The target was a NifU family protein from Bacillota.

Target sequence: MIINEIENVLDKHVRPKLSQHYGDVRVISFEDGVVVISLMGQCKNCPSAQITVETIIESEIKKHIPEVSRVLLVNNVSDDLLDFAKKVLSKKLKG

Starting minibinder sequence: SMNLNNLKLLRKILKRVLEALGARPRFYLFDGGREISWAGPDVRRVEKYELRIVVEYGGRVKTMDVRVRDLKSEDDVRKAIVRLADVIESN

In silico complex, binder last:
Amino acid sequence: MIINEIENVLDKHVRPKLSQHYGDVRVISFEDGVVVISLMGQCKNCPSAQITVETIIESEIKKHIPEVSRVLLVNNVSDDLLDFAKKVLSKKLKG
Amino acid sequence: SMNLNNLKLLRKILKRVLEALGARPRFYLFDGGREISWAGPDVRRVEKYELRIVVEYGGRVKTMDVRVRDLKSEDDVRKAIVRLADVIESN
Repeated sequence: MIINEIENVLDKHVRPKLSQHYGDVRVISFEDGVVVISLMGQCKNCPSAQITVETIIESEIKKHIPEVSRVLLVNNVSDDLLDFAKKVLSKKLKG
Repeated sequence: SMNLNNLKLLRKILKRVLEALGARPRFYLFDGGREISWAGPDVRRVEKYELRIVVEYGGRVKTMDVRVRDLKSEDDVRKAIVRLADVIESN
């Protein structure tokens, strides 16, 4: 249930700091000590804001959850990119 | 960083799609020949990393290296996918 602990830390220590300027965040996964988080809302297209948000989130999560070694903000996998990859790779593998 | 995010995106897409197509992909990170753990990339050095993609399919093994510094955008991820498809095309 480490993801539940991550969400709890986000609710208590991160989201209050973000809600006025950056919108919300979504936890995508936790694997190999790495939390992957997607930034939702208006600042997903603002690279400097994303760096600031990533730093805040990583600092707060690592402070409270020792199992977490890194936090990364990523673009969520879109249906378009998945479809592109499937088309390109299946065509070549069938050949 | 964007490059690290795009690196993870590329790995996730390729793993999901290639496994669904019956291939066995493997992904390795290197910093000047030294293998780097997926749990411990150094953000300040990530642009020096190389990604090695190894794909086993139909009894054949194909390998492609990607410089992480070249993964600056989703378009670069798309280009890497096309390049890999060309590498694994021969049967």

All structures and binding outcomes described here were computed, and none was measured experimentally.

## Candidate 1: I13V

Compared with the starting design, I13V was computed to leave binding about the same. Ile13, in the binder's first helix, lay against target Val77, Leu81 and Leu82. Valine, one carbon smaller, kept the first two but no longer reached Leu82, apparently at little cost. The change was not kept.

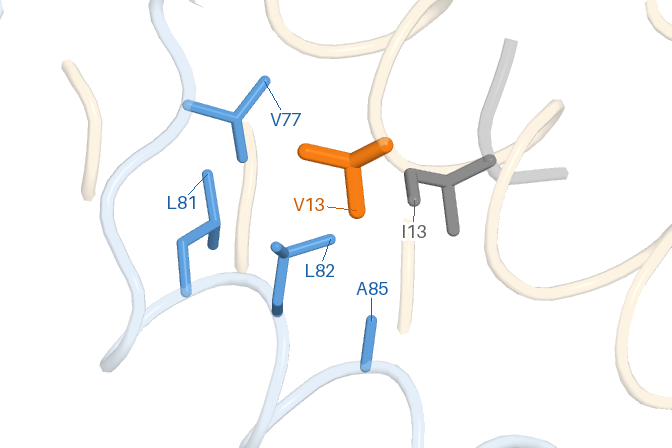
The I13V change near target Val77, Leu81, Leu82 and Ala85, with the old side chain gray, the new one orange and target residues blue. Dashes in these pictures mark polar contacts in a single prediction; the text counts only contacts that most of the models share.

## Candidate 2: P41I

After P41I, the modelled interface was plausibly as stable as before. Neither proline nor isoleucine at this binder loop position made a lasting contact with the target. Elsewhere, binder Lys12 met target Ile28 and binder Lys15 formed a salt bridge with target Glu31, without evident benefit. The starting design remained in place.

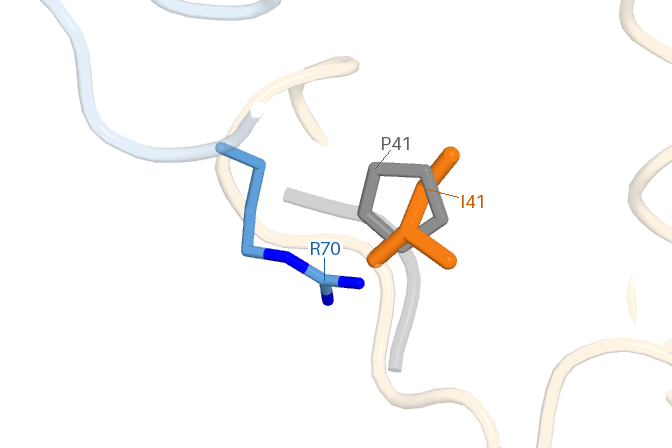
The P41I change, shown with target Arg70.

## Candidate 3: L21Y

Incorporating L21Y was predicted to leave affinity essentially unaltered. Leu21, in the binder's first helix, touched target Leu89, Ser90 and Leu93, whereas tyrosine missed Leu89. The salt bridge from binder Asp86 to target Lys92 also disappeared. New contacts may have compensated, including a hydrogen bond from binder Tyr57 to the backbone of target Leu93. Leucine was retained.

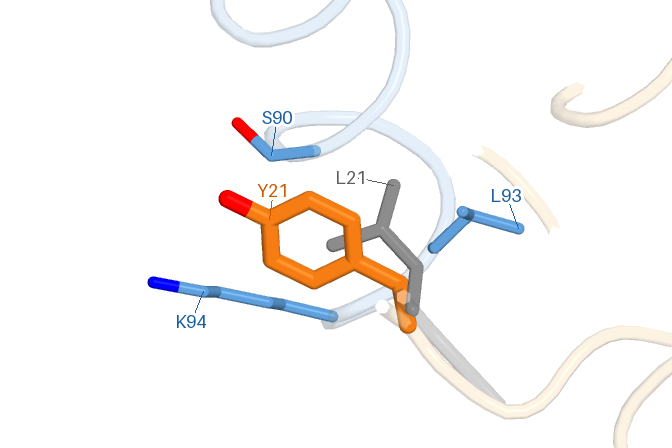
The L21Y change near target Ser90, Leu93 and Lys94, with the old binder superimposed on the new pose.

## Candidate 4: K12I

The predicted effect of K12I on binding was favorable. In the binder's first helix, Lys12 had rested against target Val77; isoleucine instead met target Ile28 and Val36. A branched hydrocarbon probably suited these nonpolar strand residues better than a flexible, charged side chain did.

Neighboring contacts shifted too. Binder Asn5 gained a hydrogen bond to the backbone of target Asn75, and binder Lys8 and Lys15 reached target Val74 and Glu31, respectively, while binder Ile13 lost target Val77. This candidate became the best design so far.

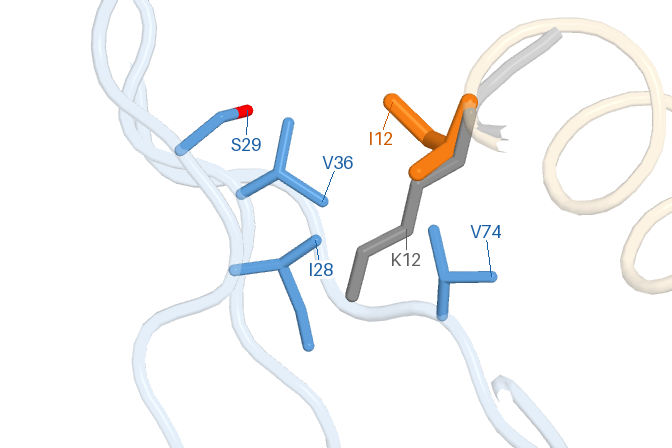
The K12I change near target Ile28, Ser29, Val36 and Val74, with the old binder superimposed on the new pose.

## Candidate 5: R78G

Taken on its own, R78G appeared to disfavor binding in the model. Arg78, in the binder's second helix, had lain against target Leu81 and Phe84, which glycine scarcely reached. Binder Glu74 also lost target Leu81 and binder Ile81 lost target Phe84, although binder Val77 gained target Leu81. Removing the long side chain probably uncovered part of this hydrophobic surface, and glycine may also have loosened the helix. The change was set aside.

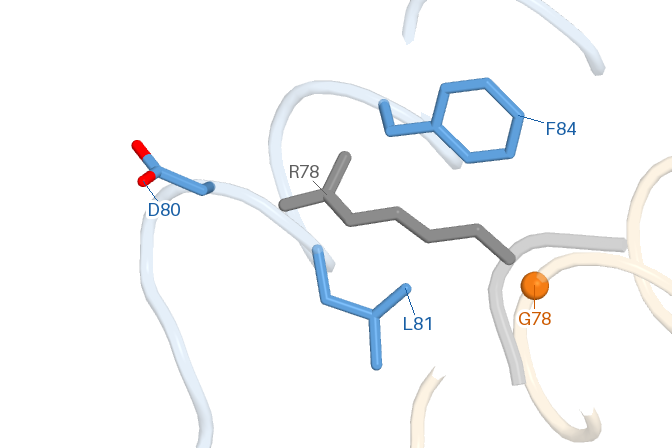
The R78G change beside target Asp80, Leu81 and Phe84.

## Candidate 6: I88F

In predicted binding, I88F was neither a gain nor a loss relative to the best design so far. At this position in the binder's second helix, both side chains contacted target Leu93. The larger aromatic ring found no additional partner, and isoleucine stayed.

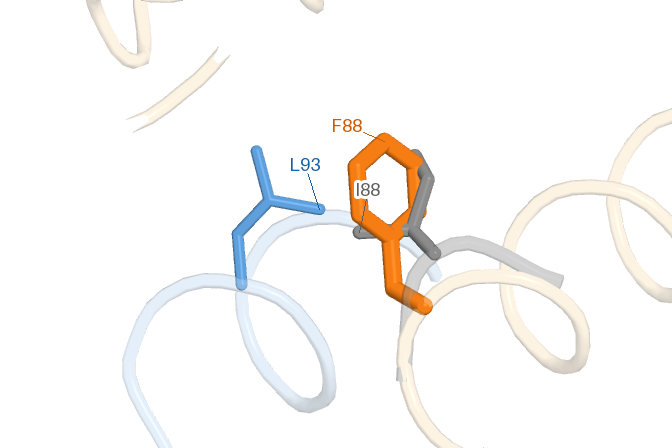
The I88F change beside target Leu93, with the old binder superimposed on the new pose.

## Candidate 7: L21Q

Computed binding for L21Q was level with the best design so far. Like tyrosine at this binder position, glutamine kept target Ser90 and Leu93 but gave up Leu89. The site thus seemed to tolerate a polar side chain, but the change was not carried forward.

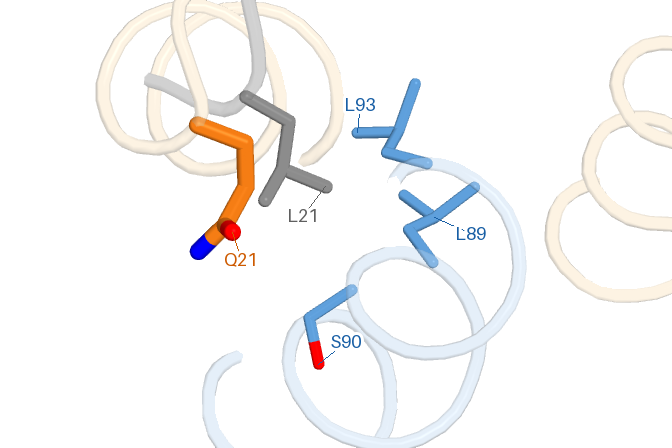
The L21Q change near target Leu89, Ser90 and Leu93.

## Candidate 8: E89H

The predicted interface after E89H was about as stable as before. Glu89, in the binder's second helix, lay against target Lys92 and formed a salt bridge with it. Histidine kept the packing and hydrogen-bonded to that lysine's backbone, perhaps offsetting the lost charge pair. Binder Lys8 also lost contact with target Leu72. Glutamate was retained.

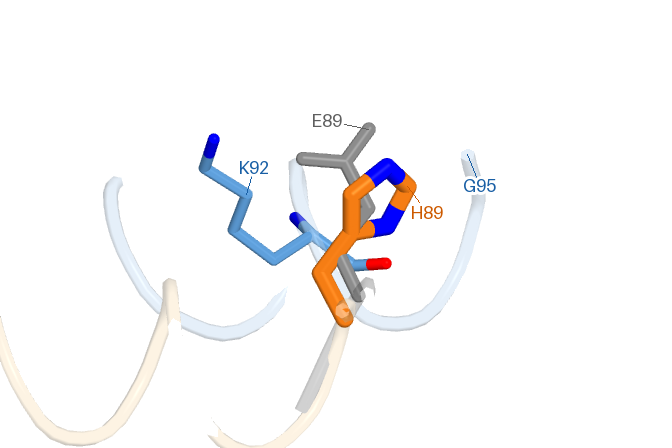
The E89H change beside target Lys92 and Gly95.

## Candidate 9: R16F

Introducing R16F was not expected to alter affinity appreciably. In the best design so far, Arg16 of the binder's first helix sat near the similarly charged target Arg26. Phenylalanine removed that possible repulsion but found no consistent partner, and binder Lys15 lost target Glu31. These effects may have cancelled, and arginine stayed.

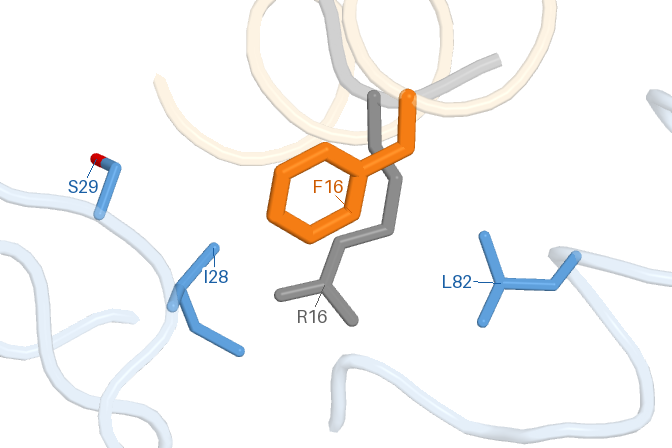
The R16F change, shown with target Ile28, Ser29 and Leu82.

## Candidate 10: I81V

The computed effect of I81V on binding was neutral. Ile81, in the binder's second helix, fitted against target Phe84, Ala85 and Leu89. Valine preserved these contacts and added target Val88, suggesting that either branched side chain suited this nonpolar face. Elsewhere, binder Lys8 and Lys15 lost target Leu72 and Glu31, respectively. The change was not kept.

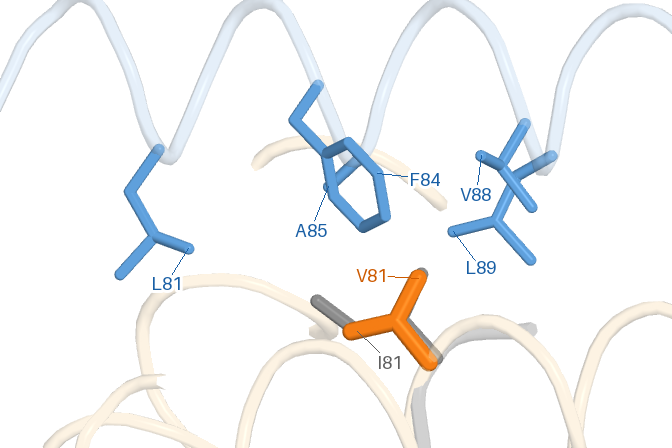
The I81V change among target Leu81, Phe84, Ala85, Val88 and Leu89.

## Candidate 11: K8L

As a single change, K8L appeared to favor predicted binding strongly. Lys8, in the binder's first helix, already touched target Leu72 and Val74, and leucine kept the same partners. The likely difference was chemical: burying a charged lysine costs favorable interactions with water, whereas leucine can cover a hydrophobic patch without that penalty. Binder Ile13 also regained target Val77. The best design so far now carried K8L/K12I.

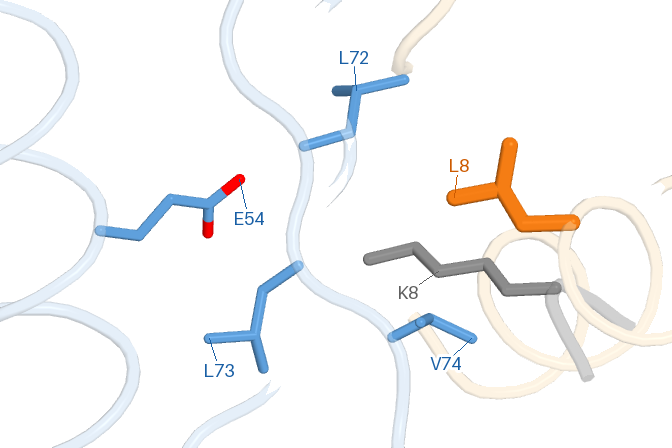
The K8L change near target Glu54, Leu72, Leu73 and Val74.

## Candidate 12: Y57K

For modelled binding, Y57K was neither an advance nor a setback. Tyr57, in the binder's second strand, rested on target Leu93, which lysine only grazed. Other binder residues also covered Leu93, which may explain why the ring was dispensable. Tyrosine was nevertheless retained.

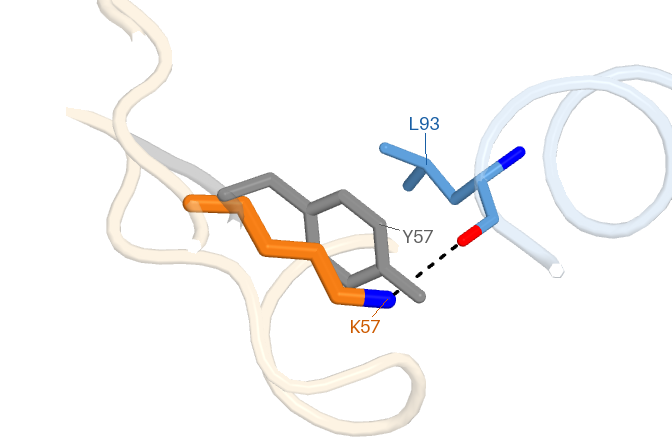
The Y57K change beside target Leu93.

## Candidate 13: N5K

Against the best design so far, N5K was computed to weaken binding. Asn5, in the binder's first helix, touched target Val74 and Asn75 and hydrogen-bonded to the Asn75 backbone. Lysine lay against target Leu73 and Val74 without that bond. The short amide probably offered a geometry that the longer amine could not match, and the change was dropped.

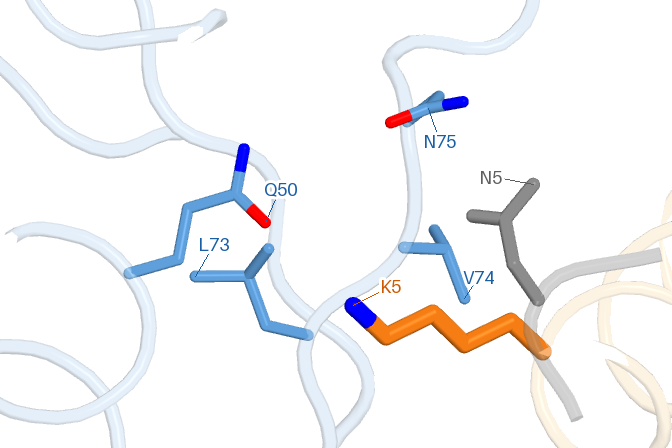
The N5K change near target Gln50, Leu73, Val74 and Asn75.

## Candidate 14: N5Y

After N5Y, the modelled interface was plausibly far less stable. The binder's new tyrosine touched only target Val74, losing both the packing and the hydrogen bond with Asn75. Both replacements thus pointed to the value of that bond, and the bulky ring may have been harder still to accommodate. Asparagine stayed.

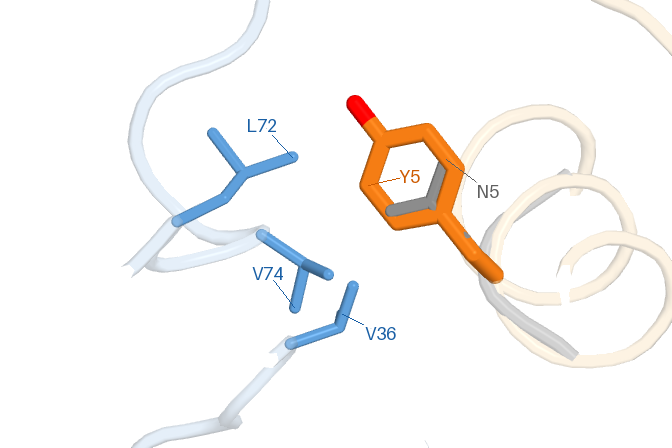
The N5Y change near target Val36, Leu72 and Val74, with the old binder superimposed on the new pose.

## Candidate 15: P41Y

Incorporating P41Y was predicted to reduce affinity. Pro41, in the binder loop, only brushed target Arg70. Tyrosine lay against target Arg70 and Leu72 and hydrogen-bonded to Arg70 through its own backbone. These added contacts did not explain the poorer result, and the change was not kept.

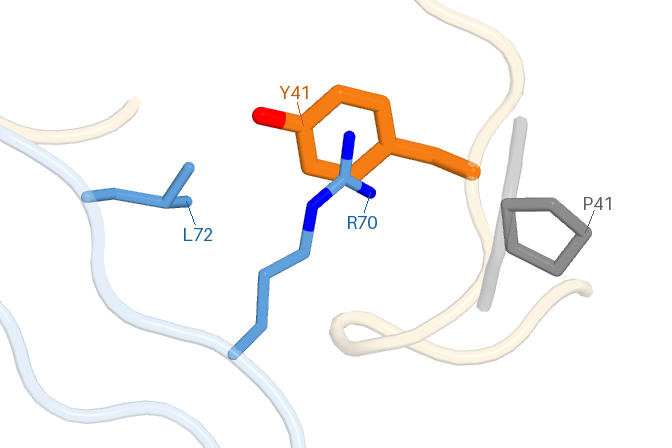
The P41Y change beside target Arg70 and Leu72, with the old binder superimposed on the new pose.

## Candidate 16: L21Y

In the K8L/K12I background, the predicted effect of L21Y on binding was again neutral. Tyrosine kept target Ser90 and Leu93 but lost Leu89, and binder Asp86 lost its salt bridge to target Lys92. New contacts from binder Tyr57 to target Lys94 and from binder Ile81 to target Val88 may have balanced these losses. Leucine remained.

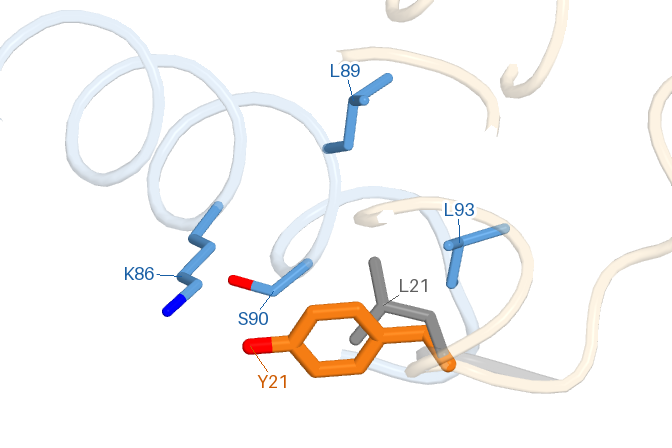
The L21Y change near target Lys86, Leu89, Ser90 and Leu93.

## Candidate 17: R44H

Taken alone, R44H appeared neutral for computed binding. Arg44, in a binder loop, formed salt bridges with target Glu54 and Glu58, hydrogen-bonded to the backbone of target Val71 and touched target Leu72. Histidine maintained none of these interactions. Relief of repulsion from nearby target Arg70 may have compensated, but the contacts did not fully explain the result. Arginine was retained.

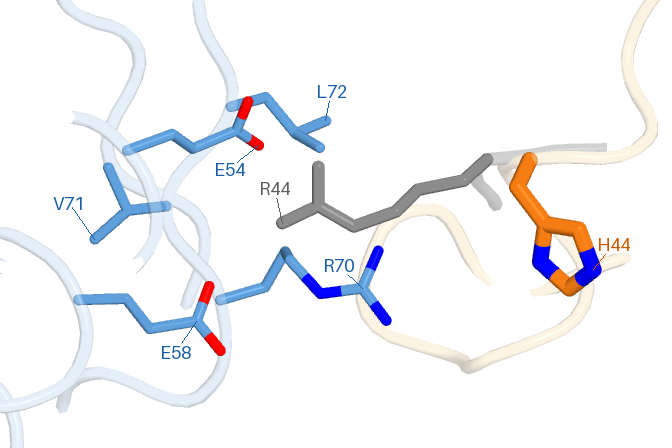
The R44H change, shown with target Glu54, Glu58, Arg70, Val71 and Leu72.

## Candidate 18: P41I

In predicted binding, P41I was an improvement over the best design so far. Where proline had only skimmed target Arg70, the backbone of binder Ile41 hydrogen-bonded to it. Tyrosine had made such a bond too and fared worse, so the bond alone was not a sufficient explanation; isoleucine may have fitted the loop better. Because P41I was neutral in the starting design, its benefit seemed to depend on the earlier changes in the first helix. It was carried forward.

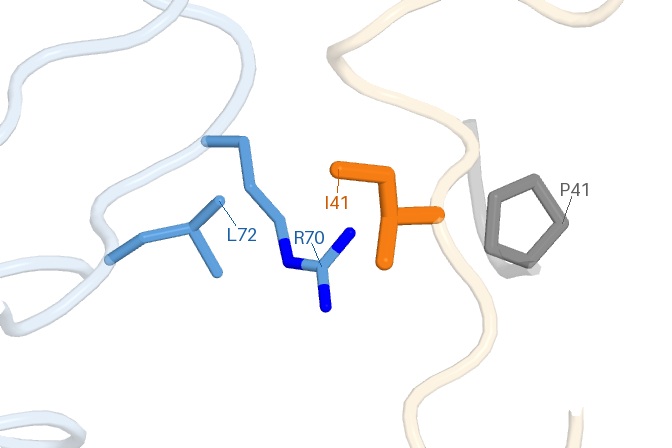
The P41I change beside target Arg70 and Leu72, with the old binder superimposed on the new pose.

## The resulting design

The best design overall carried K8L/K12I/P41I. It was predicted to bind far better than the starting design, and its interface was modelled with confidence.

Final sequence: SMNLNNLLLLRIILKRVLEALGARPRFYLFDGGREISWAGIDVRRVEKYELRIVVEYGGRVKTMDVRVRDLKSEDDVRKAIVRLADVIESN

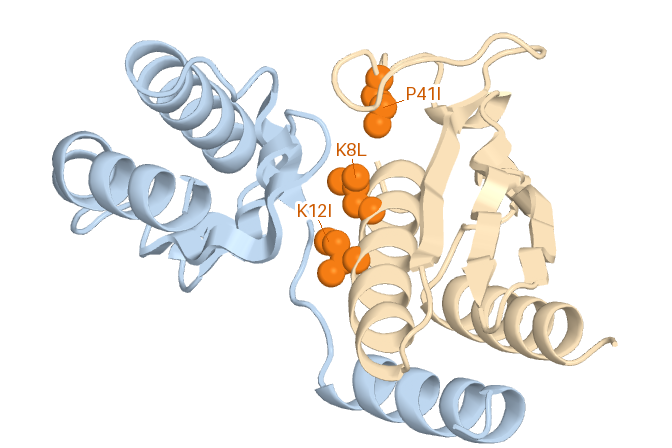
The whole final complex, with the target pale blue, the binder pale orange and the side chains changed by K8L/K12I/P41I as orange spheres.

## What the predictions favored

Against the target's strands, the predictions favored aliphatic side chains over lysine: binder Leu8 on target Leu72, and binder Ile12 on target Ile28. Binder position 5 was best served by asparagine, bonded to the backbone of target Asn75. With these in place, isoleucine was preferred at binder position 41, beside target Arg70.

The target's helical face from Leu81 to Leu93 was covered by the binder's nonpolar Leu9, Ile13, Val17, Leu18, Leu21, Ile81, Val82 and Ile88, together with the long side chain of binder Arg78. Binder Asp86 and Glu89 paired with target Lys92, although neither salt bridge appeared essential. Binder positions 13, 16, 21, 44, 57, 81, 88 and 89 tolerated the replacements tried without benefiting from them.

The changes to avoid in the binder were lysine or tyrosine at position 5, tyrosine at 41 and glycine at 78. Overall, the predictions favored matching hydrophobic patches with nonpolar side chains and preserving a well-placed hydrogen bond over simply adding bulk or contacts.